The bacterial ASCH domain-containing protein poses a problem of mixed chemistry: its site sets acidic side chains, many of them on loops, beside aromatic and aliphatic surfaces. A binder has to cover the nonpolar parts without stranding those charges away from water or a polar partner.

Target sequence: MIPQEMWNKYKQINPLIGDEIDAWAFGVEPDLLADLVFKGEKTATASAYDLYVLEDEPLPQVGTFDVILDSQNQAVCIVEITKVSVELFNQVSAQHAFKEGEGDKSLAYWRQVHEDFFTDCLGEVGLTFTPESKVVLEEFRKVYPL

Starting minibinder, 81 residues: GLLYKEEALRMLRELIEEAPPEFRRLLEELYEKIRAAKTYREWKRAFREFRERFRREFPDGPDEMIDALIVIIASMRRPKI

Here is the predicted structure of the unmutated complex.
């Protein structure tokens, strides 16, 4: 299913969503993480704050909708953003790590995986990631399919 | 967007080469706007204007794959985990 097709199906349920589609795959293990979202095991995500600054991109906003893609760019589900915060990496809570639903869902696992991921992402653009770096945390719920 | 500009341009080039001839001029214009884009806002605006113009000039529409790839390329830049 292409993103537009899933968006059109969800618009029949929620006609207030707009015409602009934001569709993306997770930056690591996109099939695994998309499946966790589909099953309701992953209800949160994180991204590097410095990339929003670098791109002059607005932060995600509560009440907007994203199409989650698999590794073949096929739509897996639609999520609604329910919470957005900016935190220091070393201040991210165990509850958030649990909501990301990855590995054993522990904060220790979350820190290891996310430190590696953000170091690589920022390193590609000449930026440094440290425990004091800001991360953008999003919580969401799957709204389609029901 | 701007982080993935080279990949986006490569994907657009491949799309242009495979597209029906009637769509190529509009896709080439998009390619050049993306090549010149320096900000997230310019990037998103280029794609938004392309989709609006495409639907208006081709009311039967591009095939769904062209539209899907344009949405995907417009959304590139946010590595999330």

All structures and binding outcomes here come from computation, and none from measurement. Each mutant is made from the best design so far, called the parent, and compared with it. Edits always refer to the binder, which initially meets the target through its N-terminal loop, helices 3 and 4, and its C-terminal loop.

## Mutant 1: p.Leu3Ile

By the model's reckoning, p.Leu3Ile makes a weaker binder than the parent. In the N-terminal loop, Leu3 rests against target Leu51, Glu55 and Val125, and its backbone hydrogen-bonds to Glu55. Ile3 only grazes target Glu124, and binder Leu2 also loses its backbone bond to Glu55. Branching closer to the backbone may unseat this loop. The edit is dropped.

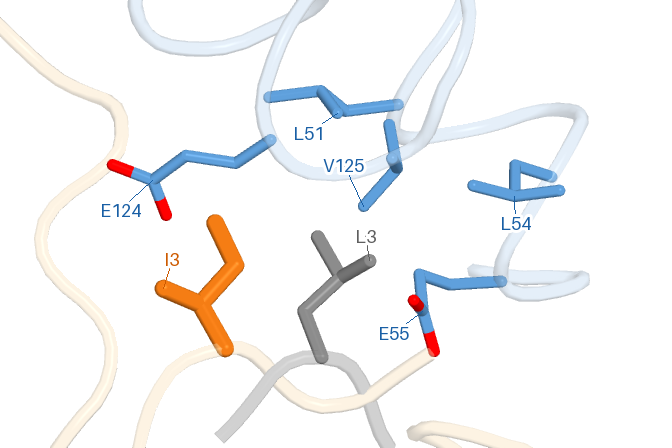
The p.Leu3Ile site, with the old side chain in gray, the new one in orange, and target Leu51, Leu54, Glu55, Glu124 and Val125 in blue. Throughout, dashed lines are the polar contacts of just the one model drawn; a bond that most other predictions lack is treated as absent in the text.

## Mutant 2: p.Arg48Glu

Flagging p.Arg48Glu: predicted binding is probably indistinguishable from the parent's. On helix 3, a salt bridge to target Glu20 gives way to a close approach of like charges. That looks unfavorable, so the contacts do not explain the tolerance, though water may screen the pair. Arg48 stays.

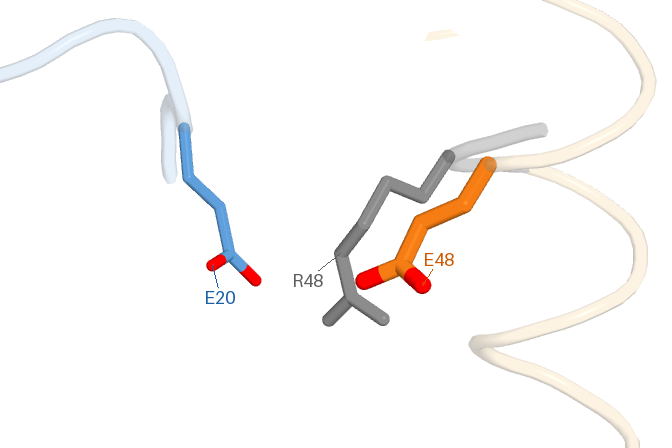
The p.Arg48Glu edit with target Glu20.

## Mutant 3: p.Ile73Lys

The p.Ile73Lys edit is expected to improve binding. Ile73, on helix 4, has no lasting contact with the target. Lys73 forms salt bridges with target Glu20 and Asp22 and hydrogen-bonds to the backbone of Ile21 between them. Nearby packing also shifts, but the likely gain is a flexible, positively charged side chain reaching an acidic stretch. This mutant becomes the parent.

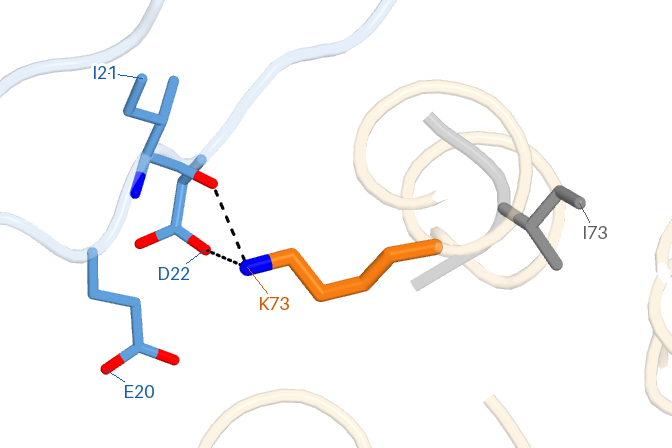
The p.Ile73Lys edit with target Glu20, Ile21 and Asp22.

## Mutant 4: p.Tyr40Arg and p.Ile81Trp

The model reckons the variant with p.Tyr40Arg and p.Ile81Trp a weaker binder than the parent. On helix 3, Arg40 gains a salt bridge to target Glu57 but gives up the tyrosine's contact with Pro58. At the C terminus, Trp81 keeps the backbone bonds to target Lys42, Thr45 and Ala46 and newly reaches Leu33, Glu102 and Val113, while losing Phe118. The indole may fit this pocket less well, although either edit could be responsible. Neither is kept.

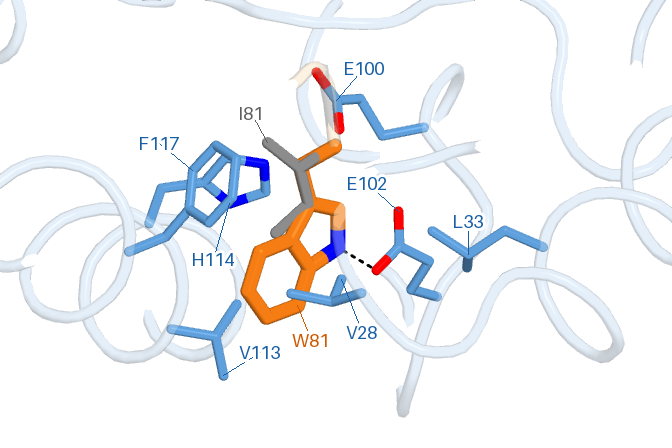
The p.Ile81Trp edit among target residues including Val28, Leu33, Glu102, His114 and Phe117.

## Mutant 5: p.Arg77Phe and p.Pro79Met

Flagging p.Arg77Phe with p.Pro79Met: probably looser than the parent, as modelled. Both C-terminal loop positions change partners. Residue 77 leaves target Trp24 for Glu55, and residue 79 leaves target Phe117 and Cys121 for Ser47, Leu51 and Tyr52. Losing proline's rigidity or arginine's contact with an aromatic ring could rearrange the loop, but the effects are not separated. The parent stands.

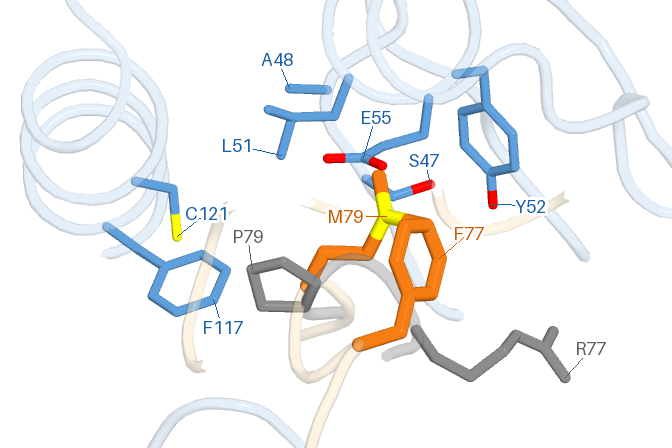
The p.Pro79Met and p.Arg77Phe edits with target residues including Ser47, Tyr52, Glu55, Phe117 and Cys121.

## Mutant 6: p.Tyr40Arg

On its own, p.Tyr40Arg is expected to weaken binding. Tyr40 lies against target Glu57 and Pro58, whereas Arg40 keeps only Glu57, now with a salt bridge. Binder Arg78 already pairs with that glutamate, so another arginine may add too little to repay the lost proline contact. Tyr40 stays.

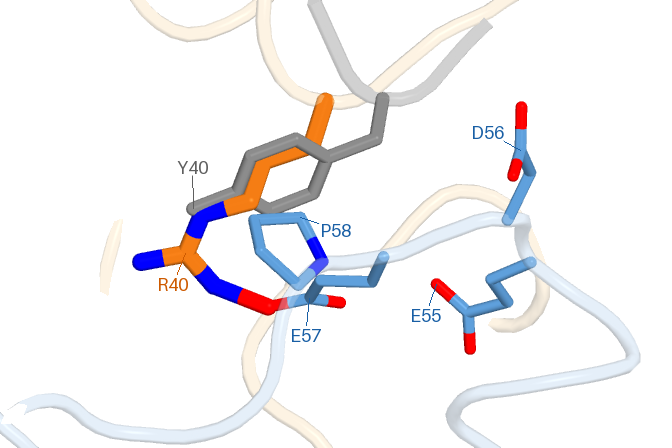
The p.Tyr40Arg edit with target Glu55, Asp56, Glu57 and Pro58.

## Mutant 7: p.Leu2Tyr and p.Pro79Gln

By the model's reckoning, p.Leu2Tyr with p.Pro79Gln binds more weakly than the parent. Tyr2 touches target Val125 but lacks the leucine's backbone bond to Glu55. Gln79 makes only glancing contacts where proline sat against target Phe117 and Cys121. A flexible amide plausibly suits that nonpolar patch poorly, though the N-terminal change may also cost something. Both edits are dropped.

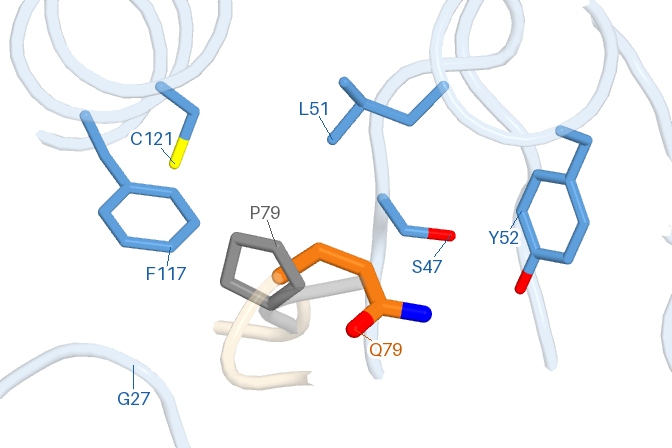
The p.Pro79Gln edit with target Gly27, Ser47, Leu51, Tyr52, Phe117 and Cys121.

## Mutant 8: p.Ala74Leu

Flagging p.Ala74Leu: computed binding is probably far looser than the parent's. Ala74, on helix 4, just brushes target Ala23, Trp24 and Leu69, and leucine presses against them. Meanwhile binder Asp63 and Asp67, earlier in the helix, lose their packing against target Gln4. The extra bulk may lever the helix out of position, so Ala74 stays.

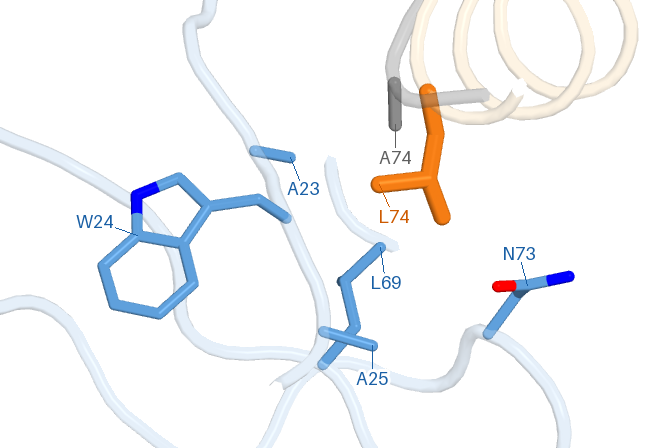
The p.Ala74Leu edit with target Ala23, Trp24, Ala25, Leu69 and Asn73.

## Mutant 9: p.Asp63Leu and p.Arg78Phe

Together, p.Asp63Leu and p.Arg78Phe are expected to weaken binding greatly. On helix 4, Leu63 scarcely reaches target Gln4, which aspartate lay against. In the C-terminal loop, Phe78 keeps target Leu51, Tyr52 and Glu57 as neighbors and adds Glu55, but cannot form arginine's salt bridge to Glu57. The rigid ring may fit badly here, although this pair cannot apportion the loss. Neither edit is kept.

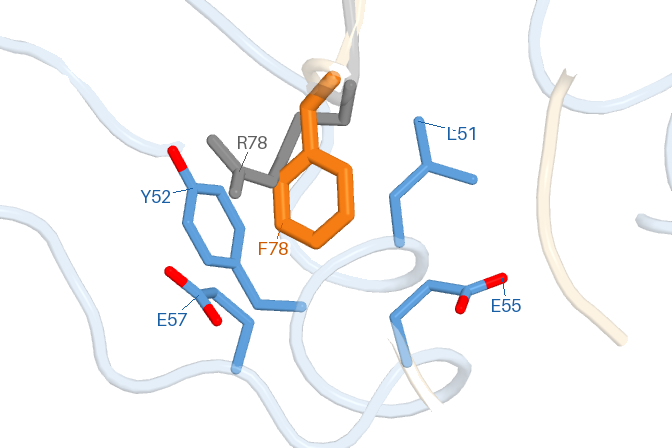
The p.Arg78Phe edit with target Leu51, Tyr52, Glu55 and Glu57.

## Mutant 10: p.Val71Ile

The model rates the p.Val71Ile variant as good a binder as the parent. Either side chain on helix 4 sits against target Asn73, and the added carbon finds no new partner. Val71 stays.

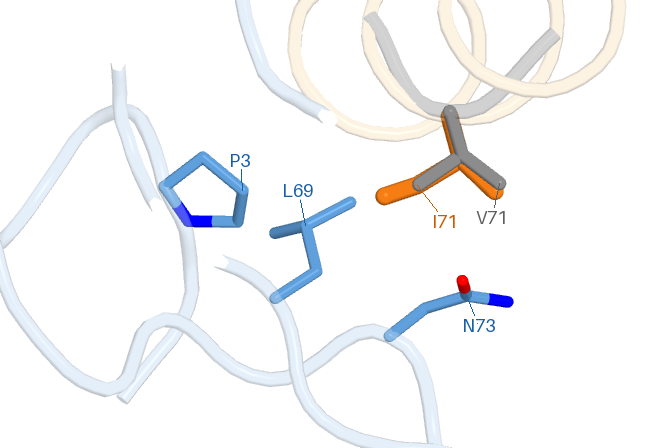
The p.Val71Ile edit with target Pro3, Leu69 and Asn73.

## Mutant 11: p.Arg78Leu

Flagging p.Arg78Leu: probably tighter than the parent in the prediction. Leu78 gives up the salt bridge to target Glu57, retains packing against Leu51, Tyr52 and Glu57, and adds Glu55. Binder Pro79 also gains contact with target Leu51. A compact aliphatic group seems to be worth more here than the charge pair, which makes the lost bridge an unlikely explanation for mutant 9. This becomes the parent, carrying Lys73 and Leu78.

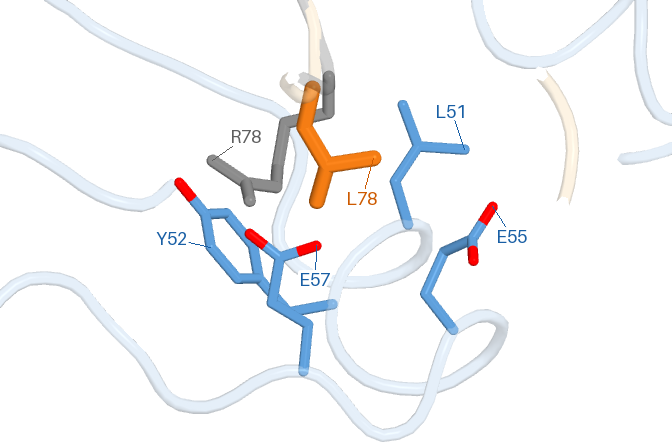
The p.Arg78Leu edit with target Leu51, Tyr52, Glu55 and Glu57.

## Mutant 12: p.Tyr40Arg

In this parent, p.Tyr40Arg is expected to leave binding about as it is. Arg40 again loses target Pro58, but now bridges to Glu55, while binder Lys44 switches from target Asp22 to Glu57. With binder Arg78 gone, the acidic patch may accommodate a new positive charge more readily than in mutant 6. Without a gain, Tyr40 stays.

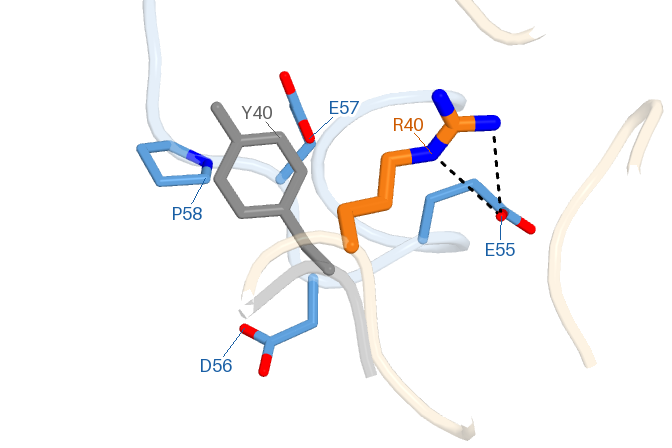
The p.Tyr40Arg edit beside target Glu55, Asp56, Glu57 and Pro58.

## Mutant 13: p.Arg41Lys and p.Asp67Ser

By the model's reckoning, p.Arg41Lys with p.Asp67Ser gives a stronger binder than the parent. Position 41, on helix 3, has no persistent target contact before or after. On helix 4, Ser67 keeps target Ile2, Pro3 and the hydrogen bond to the Gln4 backbone, but no longer packs against Gln4. Binder Asp63 gains a hydrogen bond to target Asn8, while binder Glu64 and Ala74 settle against target Ile2 and Ala23, respectively. A small neutral serine may let the helix seat better, but neither edit is tested alone. Both are carried forward.

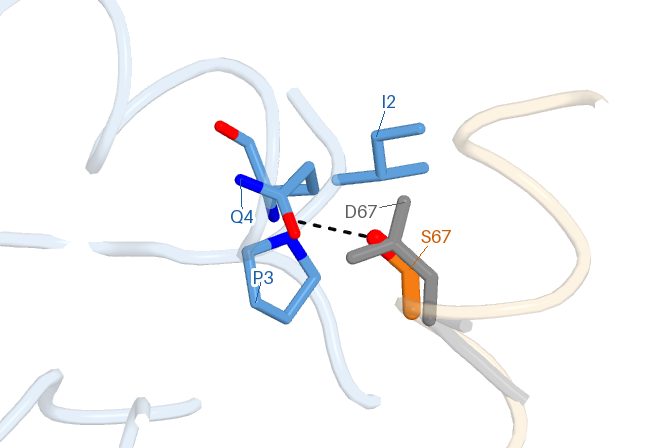
The p.Asp67Ser edit with target Ile2, Pro3 and Gln4.

## Mutant 14: p.Ala74Gly

Flagging p.Ala74Gly: modelled binding is probably no different from the parent's. Alanine's contact with target Ala23 fades to a light touch, while binder Arg77 gains a salt bridge to target Asp22. Position 74 appears to tolerate shrinking much better than growing. Ala74 is retained.

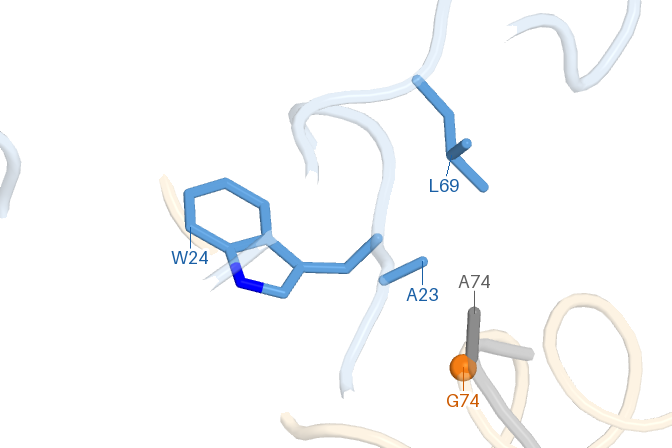
The p.Ala74Gly edit with target Ala23, Trp24 and Leu69.

## Mutant 15: p.Glu14Lys and p.Ile70Ala

The pair p.Glu14Lys and p.Ile70Ala is expected to leave binding essentially unchanged. Position 14, on helix 1, makes no sustained target contact with either charge. On helix 4, Ala70 keeps target Ile21 but loses Pro3, and binder Arg77 loses its salt bridge to target Asp66. These losses are either cheap or offset by the other edit. The parent stands.

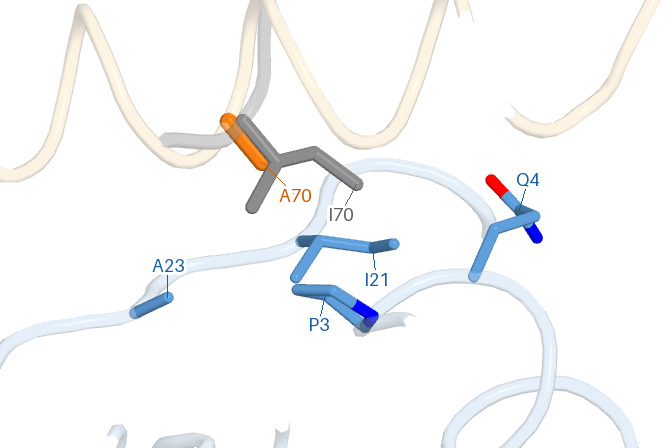
The p.Ile70Ala edit with target Pro3, Gln4, Ile21 and Ala23.

## Mutant 16: p.Leu78Phe

The model reckons the p.Leu78Phe variant a far weaker binder than the parent. Phenylalanine meets the same target residues as leucine: Leu51, Tyr52, Glu55 and Glu57. Elsewhere, binder Leu3, Tyr40 and Lys44 lose contacts with target Leu54, Pro58 and Glu20, respectively. The larger ring may push neighboring parts of the interface apart, which would also fit mutant 9. Leu78 stays.

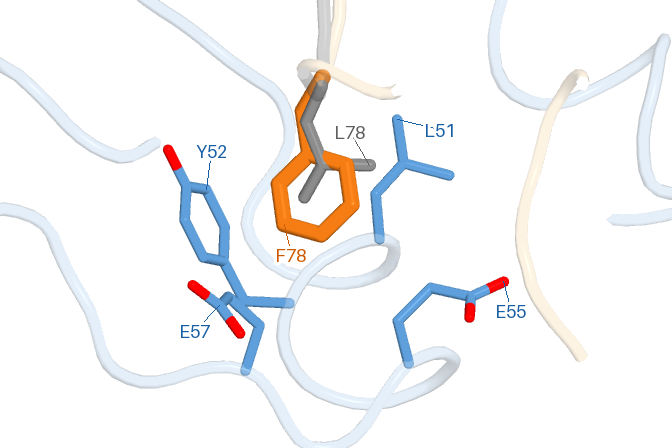
The p.Leu78Phe edit with target Leu51, Tyr52, Glu55 and Glu57.

## Mutant 17: p.Ile70Ala

Flagging p.Ile70Ala alone: probably indistinguishable from the parent in predicted binding. Its contact with target Pro3 disappears again, as does the bridge from binder Arg77 to target Asp66. The tolerance in mutant 15 therefore seems to need no help from binder Lys14. Ile70 stays.

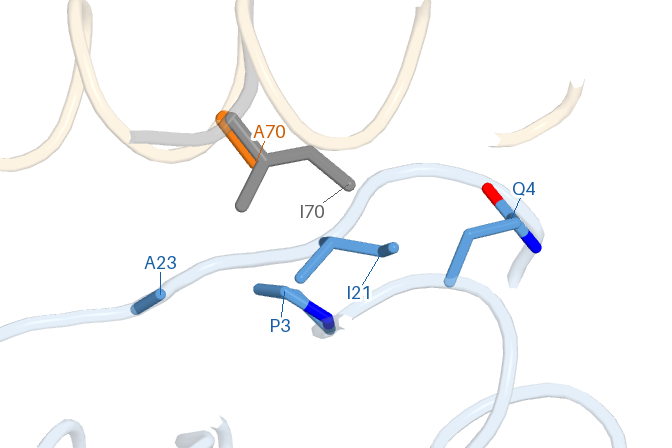
The p.Ile70Ala edit beside target Pro3, Gln4, Ile21 and Ala23.

## Mutant 18: p.Gly1Ser

The p.Gly1Ser edit is expected to leave binding much as it is. At the N terminus, glycine only skims target Glu55 and Glu57, whereas serine rests on Glu55. Binder Lys44 loses its salt bridge to target Glu20, and the changes may cancel or simply be minor. The edit is not kept.

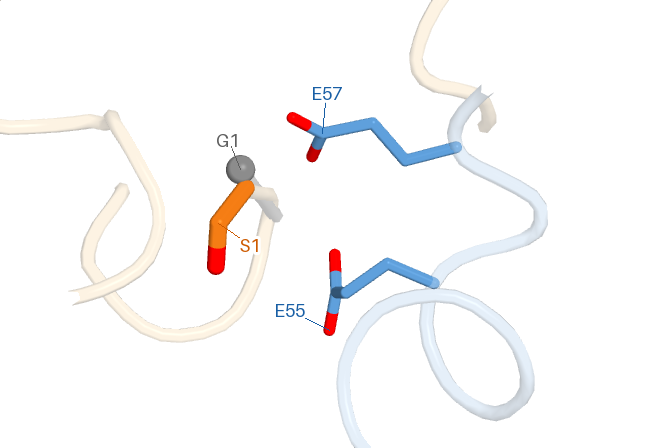
The p.Gly1Ser edit with target Glu55 and Glu57.

## What the target wants

The best design is mutant 13, which carries p.Arg41Lys, p.Asp67Ser, p.Ile73Lys and p.Arg78Leu and is predicted to bind far better than the start.

Final sequence: GLLYKEEALRMLRELIEEAPPEFRRLLEELYEKIRAAKTYKEWKRAFREFRERFRREFPDGPDEMISALIVIKASMRLPKI

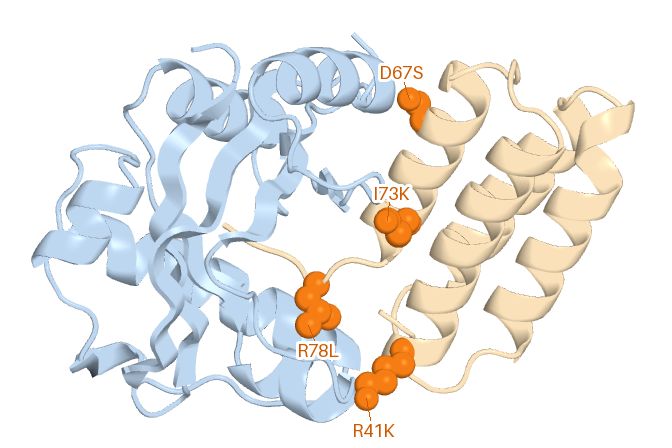
The whole final complex, with the target in pale blue, the binder in pale orange, and side chains that differ from the start as orange spheres.

On binder helix 4, the predictions favor lysine at 73, facing target Glu20 and Asp22, and a very small residue at 74, against target Ala23. Serine at 67 is favored in combination with lysine at 41 on helix 3. Binder positions 1, 48, 70 and 71 tolerate the replacements tried.

In the C-terminal loop, the predictions favor a medium-sized aliphatic residue at 78, with leucine ahead of both arginine and phenylalanine. Binder Lys80 and Ile81 anchor the tail through backbone hydrogen bonds, and Ile81 nestles among target Val28, His114, Phe117 and Phe118. Binder Arg77, Pro79 and Ile81 look worth keeping, although each is replaced only alongside another edit. Elsewhere on the binder, Leu3 appears to hold the N-terminal loop against target Glu55, and Tyr40 covers target Pro58, where arginine at best breaks even.

The predictions argue against β-branched isoleucine at binder position 3 and, most strongly, against leucine's bulk at 74 or a phenyl ring at 78, where local packing comes with lost contacts elsewhere in the interface.